The target is the bacterial large ribosomal subunit protein bL9: MKVVLLENVKKLGKVGDVVNVSDGYAANFLFPRKLAQVATPDILKRVEQIKVNKAKSEKEEMNKLTELSRSIKDEKIVISAKAKGEKLFGSIDAGAIAKEIKNQLGIEIGRENIKLESPIKEIGEKKINIEFLKNIKTNIIVEVREEK

The starting binder is a nanobody, numbered sequentially along its chain: QVQLVESGGGPVEAGGSLRLSCAASGRISSKNIFAWFRQAPGKEREFLSVLHWAVGYASIADSVKGRFTMSRDPAKITVYLQMNGLKPEDTAVYYCAARAPGAGRRTGRPDSYADWGQGTQVTVSS

Predicted complex (target, then binder):
Amino acid sequence: MKVVLLENVKKLGKVGDVVNVSDGYAANFLFPRKLAQVATPDILKRVEQIKVNKAKSEKEEMNKLTELSRSIKDEKIVISAKAKGEKLFGSIDAGAIAKEIKNQLGIEIGRENIKLESPIKEIGEKKINIEFLKNIKTNIIVEVREEK
Amino acid sequence: QVQLVESGGGPVEAGGSLRLSCAASGRISSKNIFAWFRQAPGKEREFLSVLHWAVGYASIADSVKGRFTMSRDPAKITVYLQMNGLKPEDTAVYYCAARAPGAGRRTGRPDSYADWGQGTQVTVSS
Repeated sequence: MKVVLLENVKKLGKVGDVVNVSDGYAANFLFPRKLAQVATPDILKRVEQIKVNKAKSEKEEMNKLTELSRSIKDEKIVISAKAKGEKLFGSIDAGAIAKEIKNQLGIEIGRENIKLESPIKEIGEKKINIEFLKNIKTNIIVEVREEK
Repeated sequence: QVQLVESGGGPVEAGGSLRLSCAASGRISSKNIFAWFRQAPGKEREFLSVLHWAVGYASIADSVKGRFTMSRDPAKITVYLQMNGLKPEDTAVYYCAARAPGAGRRTGRPDSYADWGQGTQVTVSS
């Protein structure tokens, strides 16, 4: 019989997979343990539609990120920090940059997407690499100004 | 300069939905940023969402995330605010705003925006 897996089952498949199994294996092992359910025609149709919708949604999100990365390239943000001469009293890390990207450009981004080898400790401009995904990369300009 | 006209406000029952429109005209650049704000009686203007015109990328303030979405129609030169699951505390005048990009300006600050609509009233009854 055809069953839909409710959990990952070793040597059978992953959650959401439709597999053929013996009736005895389903009735005596899979169903009592809630590891699978009968793959009725309605369930098979719903599972296929969910997979199609998920794939479409993921592709749309990737396209939006690609367009966004191109549109923000070389955009400038300004961060004010306390300094003596050219040196900051503190430093500016990836978290601070991500926060200011949200505040100034309106773009939701995590600190893990900011590729910063070391915190910024000086006044001036620095080109900062951003990786939304492995193949979706861009950069912005961070201008650090002395806080008055 | 961008001229902005809001519409789609009005009375609505709690749990209901509204879609606000903001028709834009004038000198619109692909680099323009559009935003929605609201102002409840006796309160300051509250940032709700921002949209990058060229690509349609939008972000939503945490206070309304999951209930509100922002979008655009480039053919009609219009931005939208879709509001679902409305609550009495959503009662406010809703404003559309626009600005050019600029270093140091903050998307959540009303004083970062040069162009404003007249506002449209949303009233949510319990």

Every structure here is a prediction, and each verdict on binding is computed from those structures, not measured.

The first mutant carries two substitutions in the binder's CDR3, alanine in place of Pro101 and arginine in place of Gly104. Computed binding goes down. Pro101 only grazes the target's Glu75, and Gly104 lies just within reach of its Val78 and Gln104. The mutant cannot be placed reliably on the target, so we have no new contacts to read. Proline and glycine both shape a backbone, and replacing them may disturb the loop.

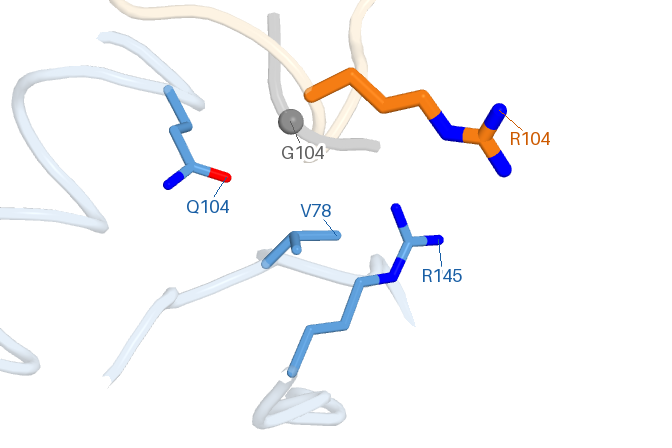
Arginine in place of the binder's Gly104, near target Val78, Gln104 and Arg145, with the old side chain gray, the new one orange and target residues blue. Here and below, any dashes link polar atoms that lie close in one sampled model; the description keeps to bonds found in a majority of the models.

Returning to the starting design, we put serine in place of Val50 and methionine in place of His52, both in CDR2. The predicted effect is negative. Val50 rests against the target's Gly106, while His52 lies against its Ile107 and hydrogen bonds to the backbone of its Leu105. Serine is less hydrophobic than valine, and methionine's side chain cannot donate that bond. Either could matter, but the mutant's position is too uncertain to tell.

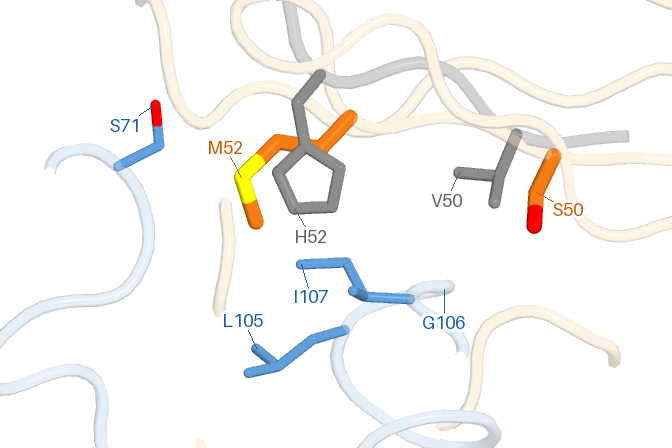
Serine and methionine in place of the binder's Val50 and His52, with target Ser71, Leu105, Gly106 and Ile107.

With arginine in place of Ser59 in CDR2 and leucine in place of Arg106 in CDR3, the nanobody is a poorer predicted binder. Ser59 hydrogen bonds to the backbone of target Gly106 and touches Glu108, and Arg106 forms a salt bridge with target Glu100. No dependable complex emerges. Leucine cannot make a salt bridge, and arginine may be too long for the serine's spot.

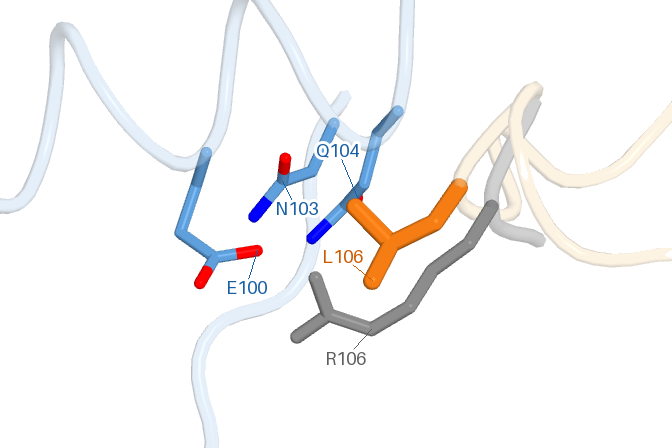
Leucine in place of the binder's Arg106, laid onto the earlier design's pose, with target Glu100, Asn103 and Gln104.

Methionine in place of Ala103, together with aspartate in place of Gly104, is expected to reduce affinity. Ala103 sits against Lys76 on a target strand, and Gly104 is beside Val78. Both substitutions add bulk to CDR3, so crowding is plausible, although the model settles on no clear arrangement.

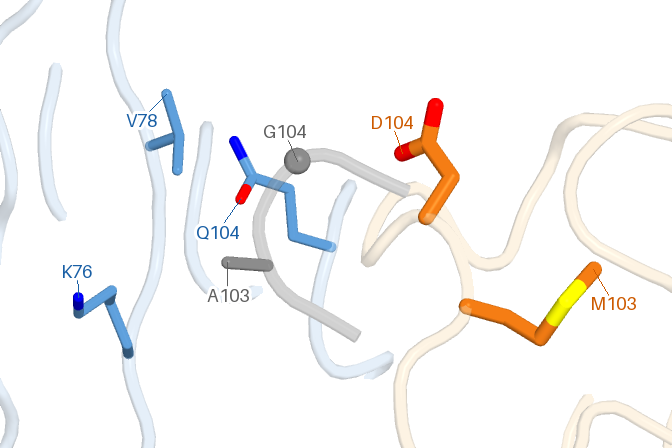
Methionine and aspartate in place of the binder's Ala103 and Gly104, laid onto the earlier design's pose, with target Lys76, Val78 and Gln104.

The next mutant combines serine in place of Val50 with tryptophan in place of Gly104. It comes out behind in the prediction, again without a trustworthy placement. It shrinks the side chain that meets target Gly106 and puts a large ring system where there was only hydrogen. We cannot divide the blame between them.

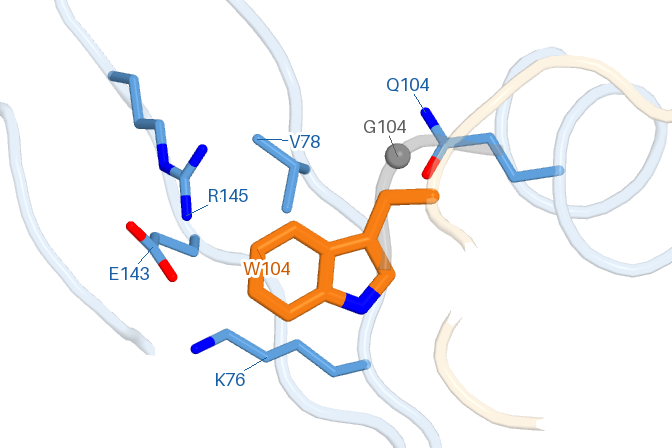
Tryptophan in place of the binder's Gly104, with target Lys76, Val78, Gln104, Glu143 and Arg145.

Now take leucine in place of Gly104 on its own. Computed binding falls, and the complex is poorly defined. Here the cost belongs to a single position, even though the glycine hardly meets the target. Positive, negative, aromatic and aliphatic replacements have all appeared in losing mutants, which suggests that the loop needs glycine's small size or backbone freedom.

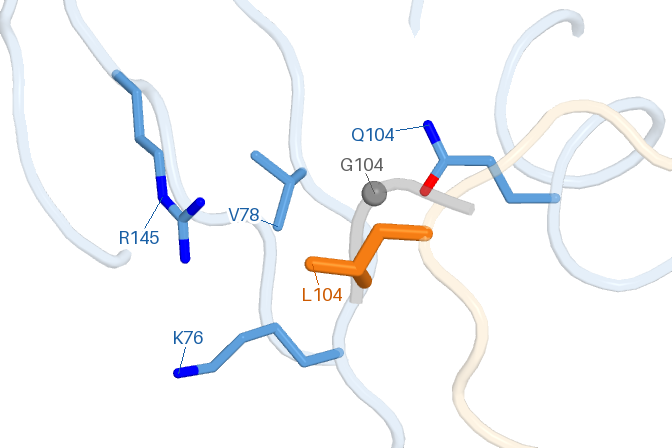
Leucine in place of the binder's Gly104, with target Lys76, Val78, Gln104 and Arg145.

Consider aspartate in place of Tyr57 in CDR2, with lysine in place of Arg105 in CDR3. This pair is expected to enhance affinity. Tyr57 lies against target Leu68 and Ile107 and hydrogen bonds to the backbone of Glu108; aspartate trades all this for a salt bridge with Lys64 on a target helix. Lys105, like the arginine, only brushes target Asn103 and Gln104. Elsewhere, the binder's Pro101 settles against Glu75, while its Val50 and Val55 lose touch with Gly106 and Glu67, respectively. The new charge pair may explain the gain, but neither substitution is tested alone. This mutant becomes the working design.

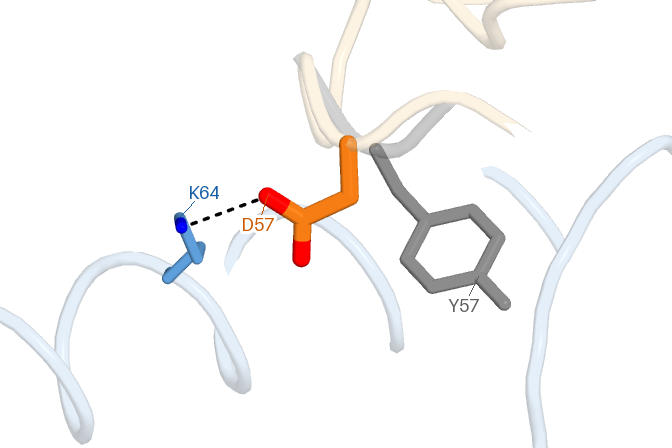
Aspartate in place of the binder's Tyr57, with target Lys64 and the old binder laid onto the new pose.

On this background we try valine in place of His52 and glutamate in place of Arg106. The predicted effect is strongly negative, and no credible complex is found. His52 had been resting on target Ile107, which the shorter valine may not reach. Glutamate also puts a negative charge where arginine paired with target Glu100, so repulsion may contribute.

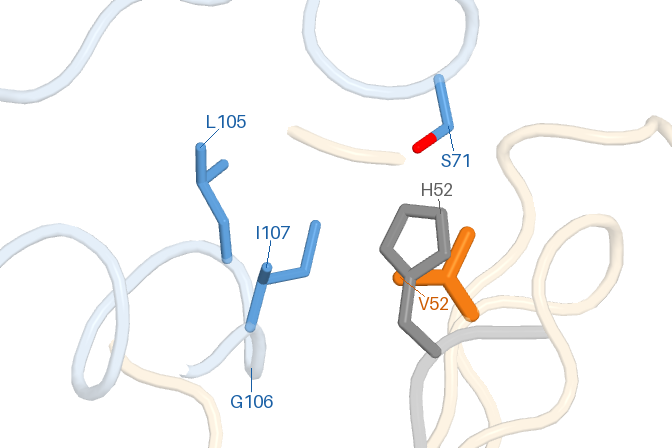
Valine in place of the binder's His52, with target Ser71, Leu105, Gly106 and Ile107.

Isoleucine in place of Lys31 in CDR1, with arginine in place of Ala54 in CDR2, makes a much poorer predicted binder. Lys31 touches target Ser71 and forms a salt bridge with Glu75, which isoleucine cannot do. Ala54 is at the fringe of target Glu67 and Ser71, where arginine may not fit. Both explanations are tentative, since the mutant has no reliable position.

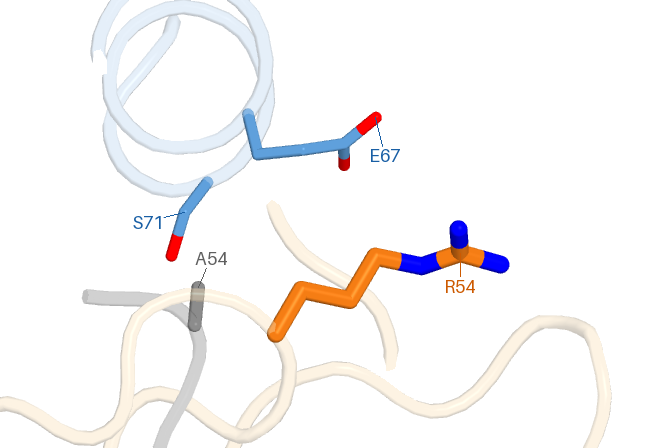
Arginine in place of the binder's Ala54, with target Glu67 and Ser71.

With serine in place of Val55 as the only substitution, computed binding drops sharply. In the working design, this CDR2 valine makes a hydrophobic contact with target Leu68. A small polar side chain may serve less well there in this background, though the uncertain model cannot confirm it.

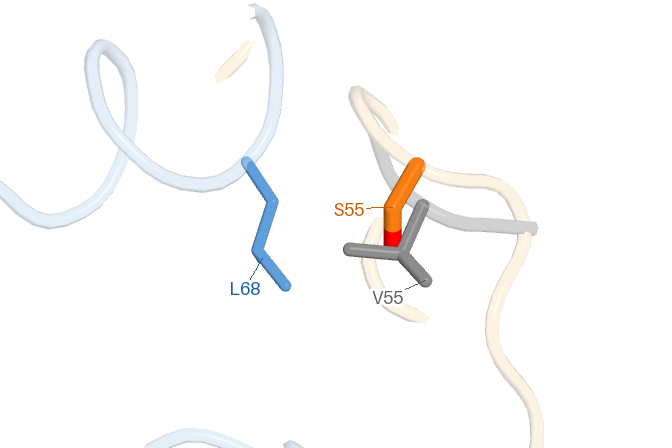
Serine in place of the binder's Val55, with target Leu68.

Next comes valine in place of Thr107 in CDR3, which comes out ahead in the prediction. Threonine touches target Gln104 and Leu105 and hydrogen bonds to the backbone of Asn103 through both its own backbone and its side chain. Valine keeps the backbone bond and nestles against the whole stretch from Asn103 to Gly106. The two residues have similar shapes, so nonpolar contact seems worth more here than the hydroxyl. Val107 joins the working design.

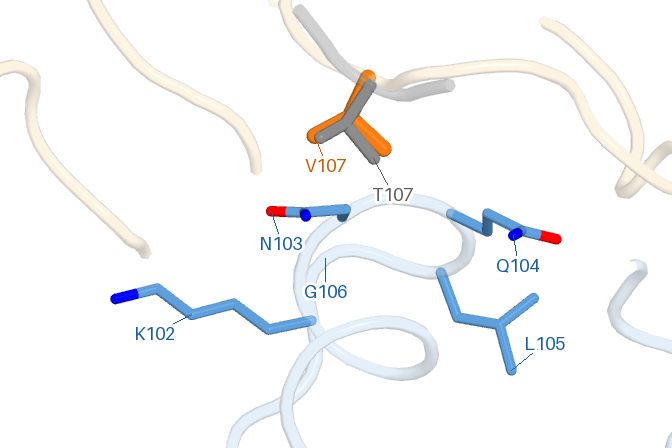
Valine in place of the binder's Thr107, with target Lys102 through Gly106.

We revisit serine in place of Val55, now with Val107 present. The predicted effect is negative. This time the complex is readable: serine touches target Lys64 and Glu67 as well as Leu68, and the binder's His52 and Ser59 gain hydrogen bonds to the target backbone. However, the binder's Ile33 loses target Leu105, and its Val107 loses target Gln104. New contacts need not add up to a better prediction, and the working design keeps Val55.

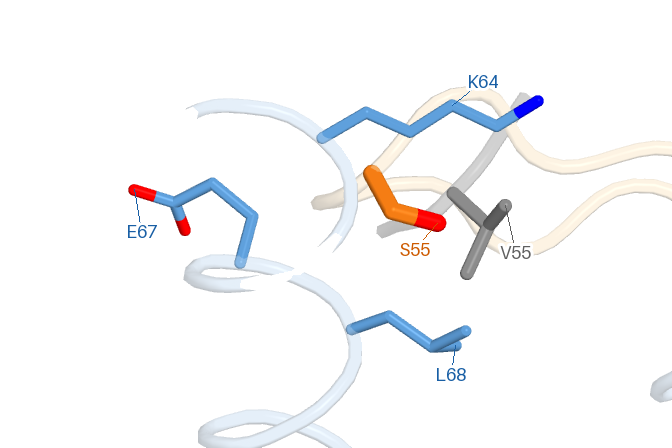
Serine in place of the binder's Val55, with target Lys64, Glu67 and Leu68.

Now pair serine in place of Val55 with leucine in place of Pro101. Computed binding goes up substantially. Serine again meets target Lys64, Glu67 and Leu68, while leucine keeps proline's contact with Glu75 and also reaches target Leu105. The binder's Lys31 gains a hydrogen bond to the backbone of Ser71, its Val50 regains Gly106, and its His52 meets Leu68. Lost are the Asp57 salt bridge, Ile33's contact with Leu105, and the bond from the binder's Arg99 to the backbone of target Gln104.

This mutant differs from the previous one only by Leu101, so leucine earns the credit on the Ser55 background, perhaps through its added hydrophobic reach. Whether serine helps in its company is untested. Both pass into the working design.

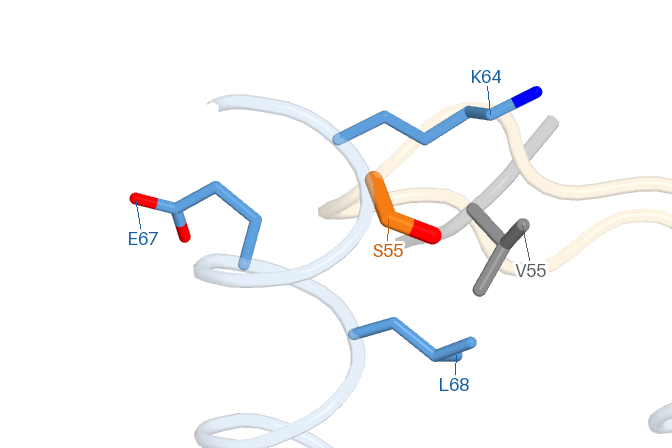
Serine in place of the binder's Val55, shown in the Leu101 mutant with target Lys64, Glu67 and Leu68.

Tyrosine in place of Asp57 and tyrosine in place of Leu101 together give a better predicted binder. Asp57 had been merely touching target Lys64 and Leu68. The restored Tyr57 covers Leu65, Leu68 and Ile107 and hydrogen bonds to the backbone of Glu108. Tyr101 gives up target Leu105 but lies against Ser71, Ile72 and Glu75, with a hydrogen bond to Ser71. Meanwhile, the binder's Ser59 switches its hydrogen bond from Glu108 to the backbone of Gly106, and its Lys31 no longer rests against Ser71. A ring with a hydroxyl plausibly suits both of these partly hydrophobic, partly polar sites. The working design takes both tyrosines.

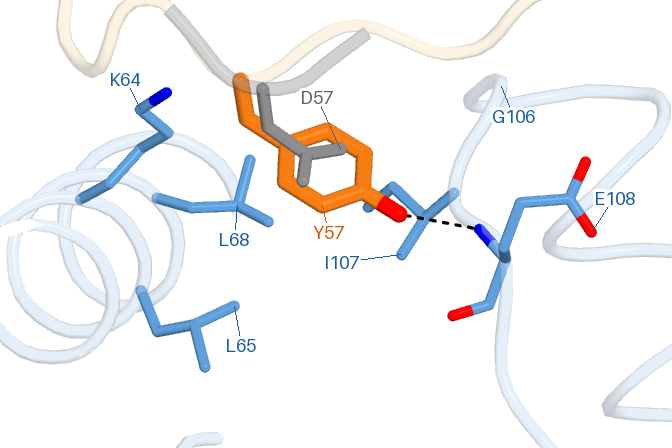
Tyrosine in place of the binder's Asp57, with target Lys64, Leu65, Leu68, Gly106, Ile107 and Glu108.

With leucine in place of Tyr101 and proline in place of Arg106, computed binding is essentially unchanged. Leucine retains only the contact with target Glu75, and proline gives up the Glu100 salt bridge and just skims Asn103 and Gln104. These losses do not explain the even result, but they suggest that neither the tyrosine's hydrogen bond nor the salt bridge is indispensable. The working design stays as it is.

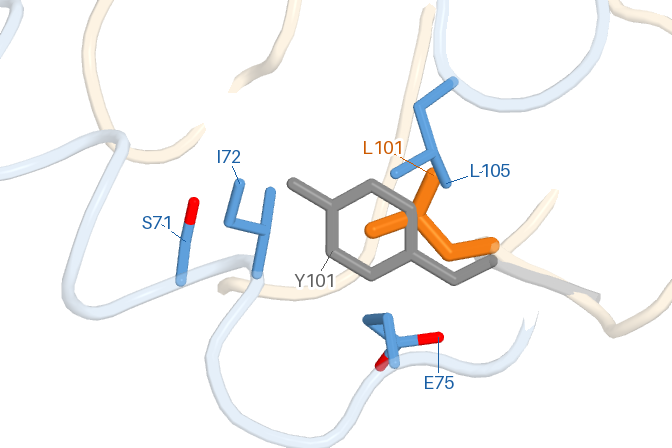
Leucine in place of the binder's Tyr101, with target Ser71, Ile72, Glu75 and Leu105.

The best design overall is therefore the one with both tyrosines. It differs from the start by Ser55, Tyr101, Lys105 and Val107, has a confidently modelled interface, and is predicted to bind far better.

Its sequence is: QVQLVESGGGPVEAGGSLRLSCAASGRISSKNIFAWFRQAPGKEREFLSVLHWASGYASIADSVKGRFTMSRDPAKITVYLQMNGLKPEDTAVYYCAARAYGAGKRVGRPDSYADWGQGTQVTVSS

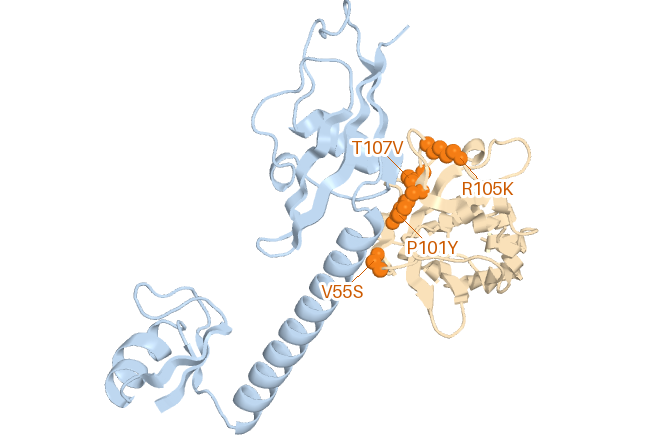
The whole final complex, with the target pale blue, the binder pale orange and side chains that differ from the start as orange spheres.

What does bL9 want from a binder? The predictions favor covering its Leu65, Leu68 and Ile107 while hydrogen bonding to the backbone of its loop from Leu105 to Glu108, work shared by the nanobody's His52, Tyr57 and Ser59. In CDR3 they favor valine at 107, against target Leu105 and Gly106, and a larger residue, leucine or tyrosine, at 101 beside target Glu75. The binder's Lys31, framework Lys65 and Arg106 complement target Glu75, Glu108 and Glu100, respectively, although the last pairing appears replaceable.

The predictions argue against adding a side chain at the binder's Gly104, and against serine at 55 while proline remains at 101. On the weaker evidence of paired substitutions, they also discourage replacing its Lys31, Val50 or His52, enlarging its Ala54, Ser59 or Ala103, and placing a negative charge opposite target Glu100.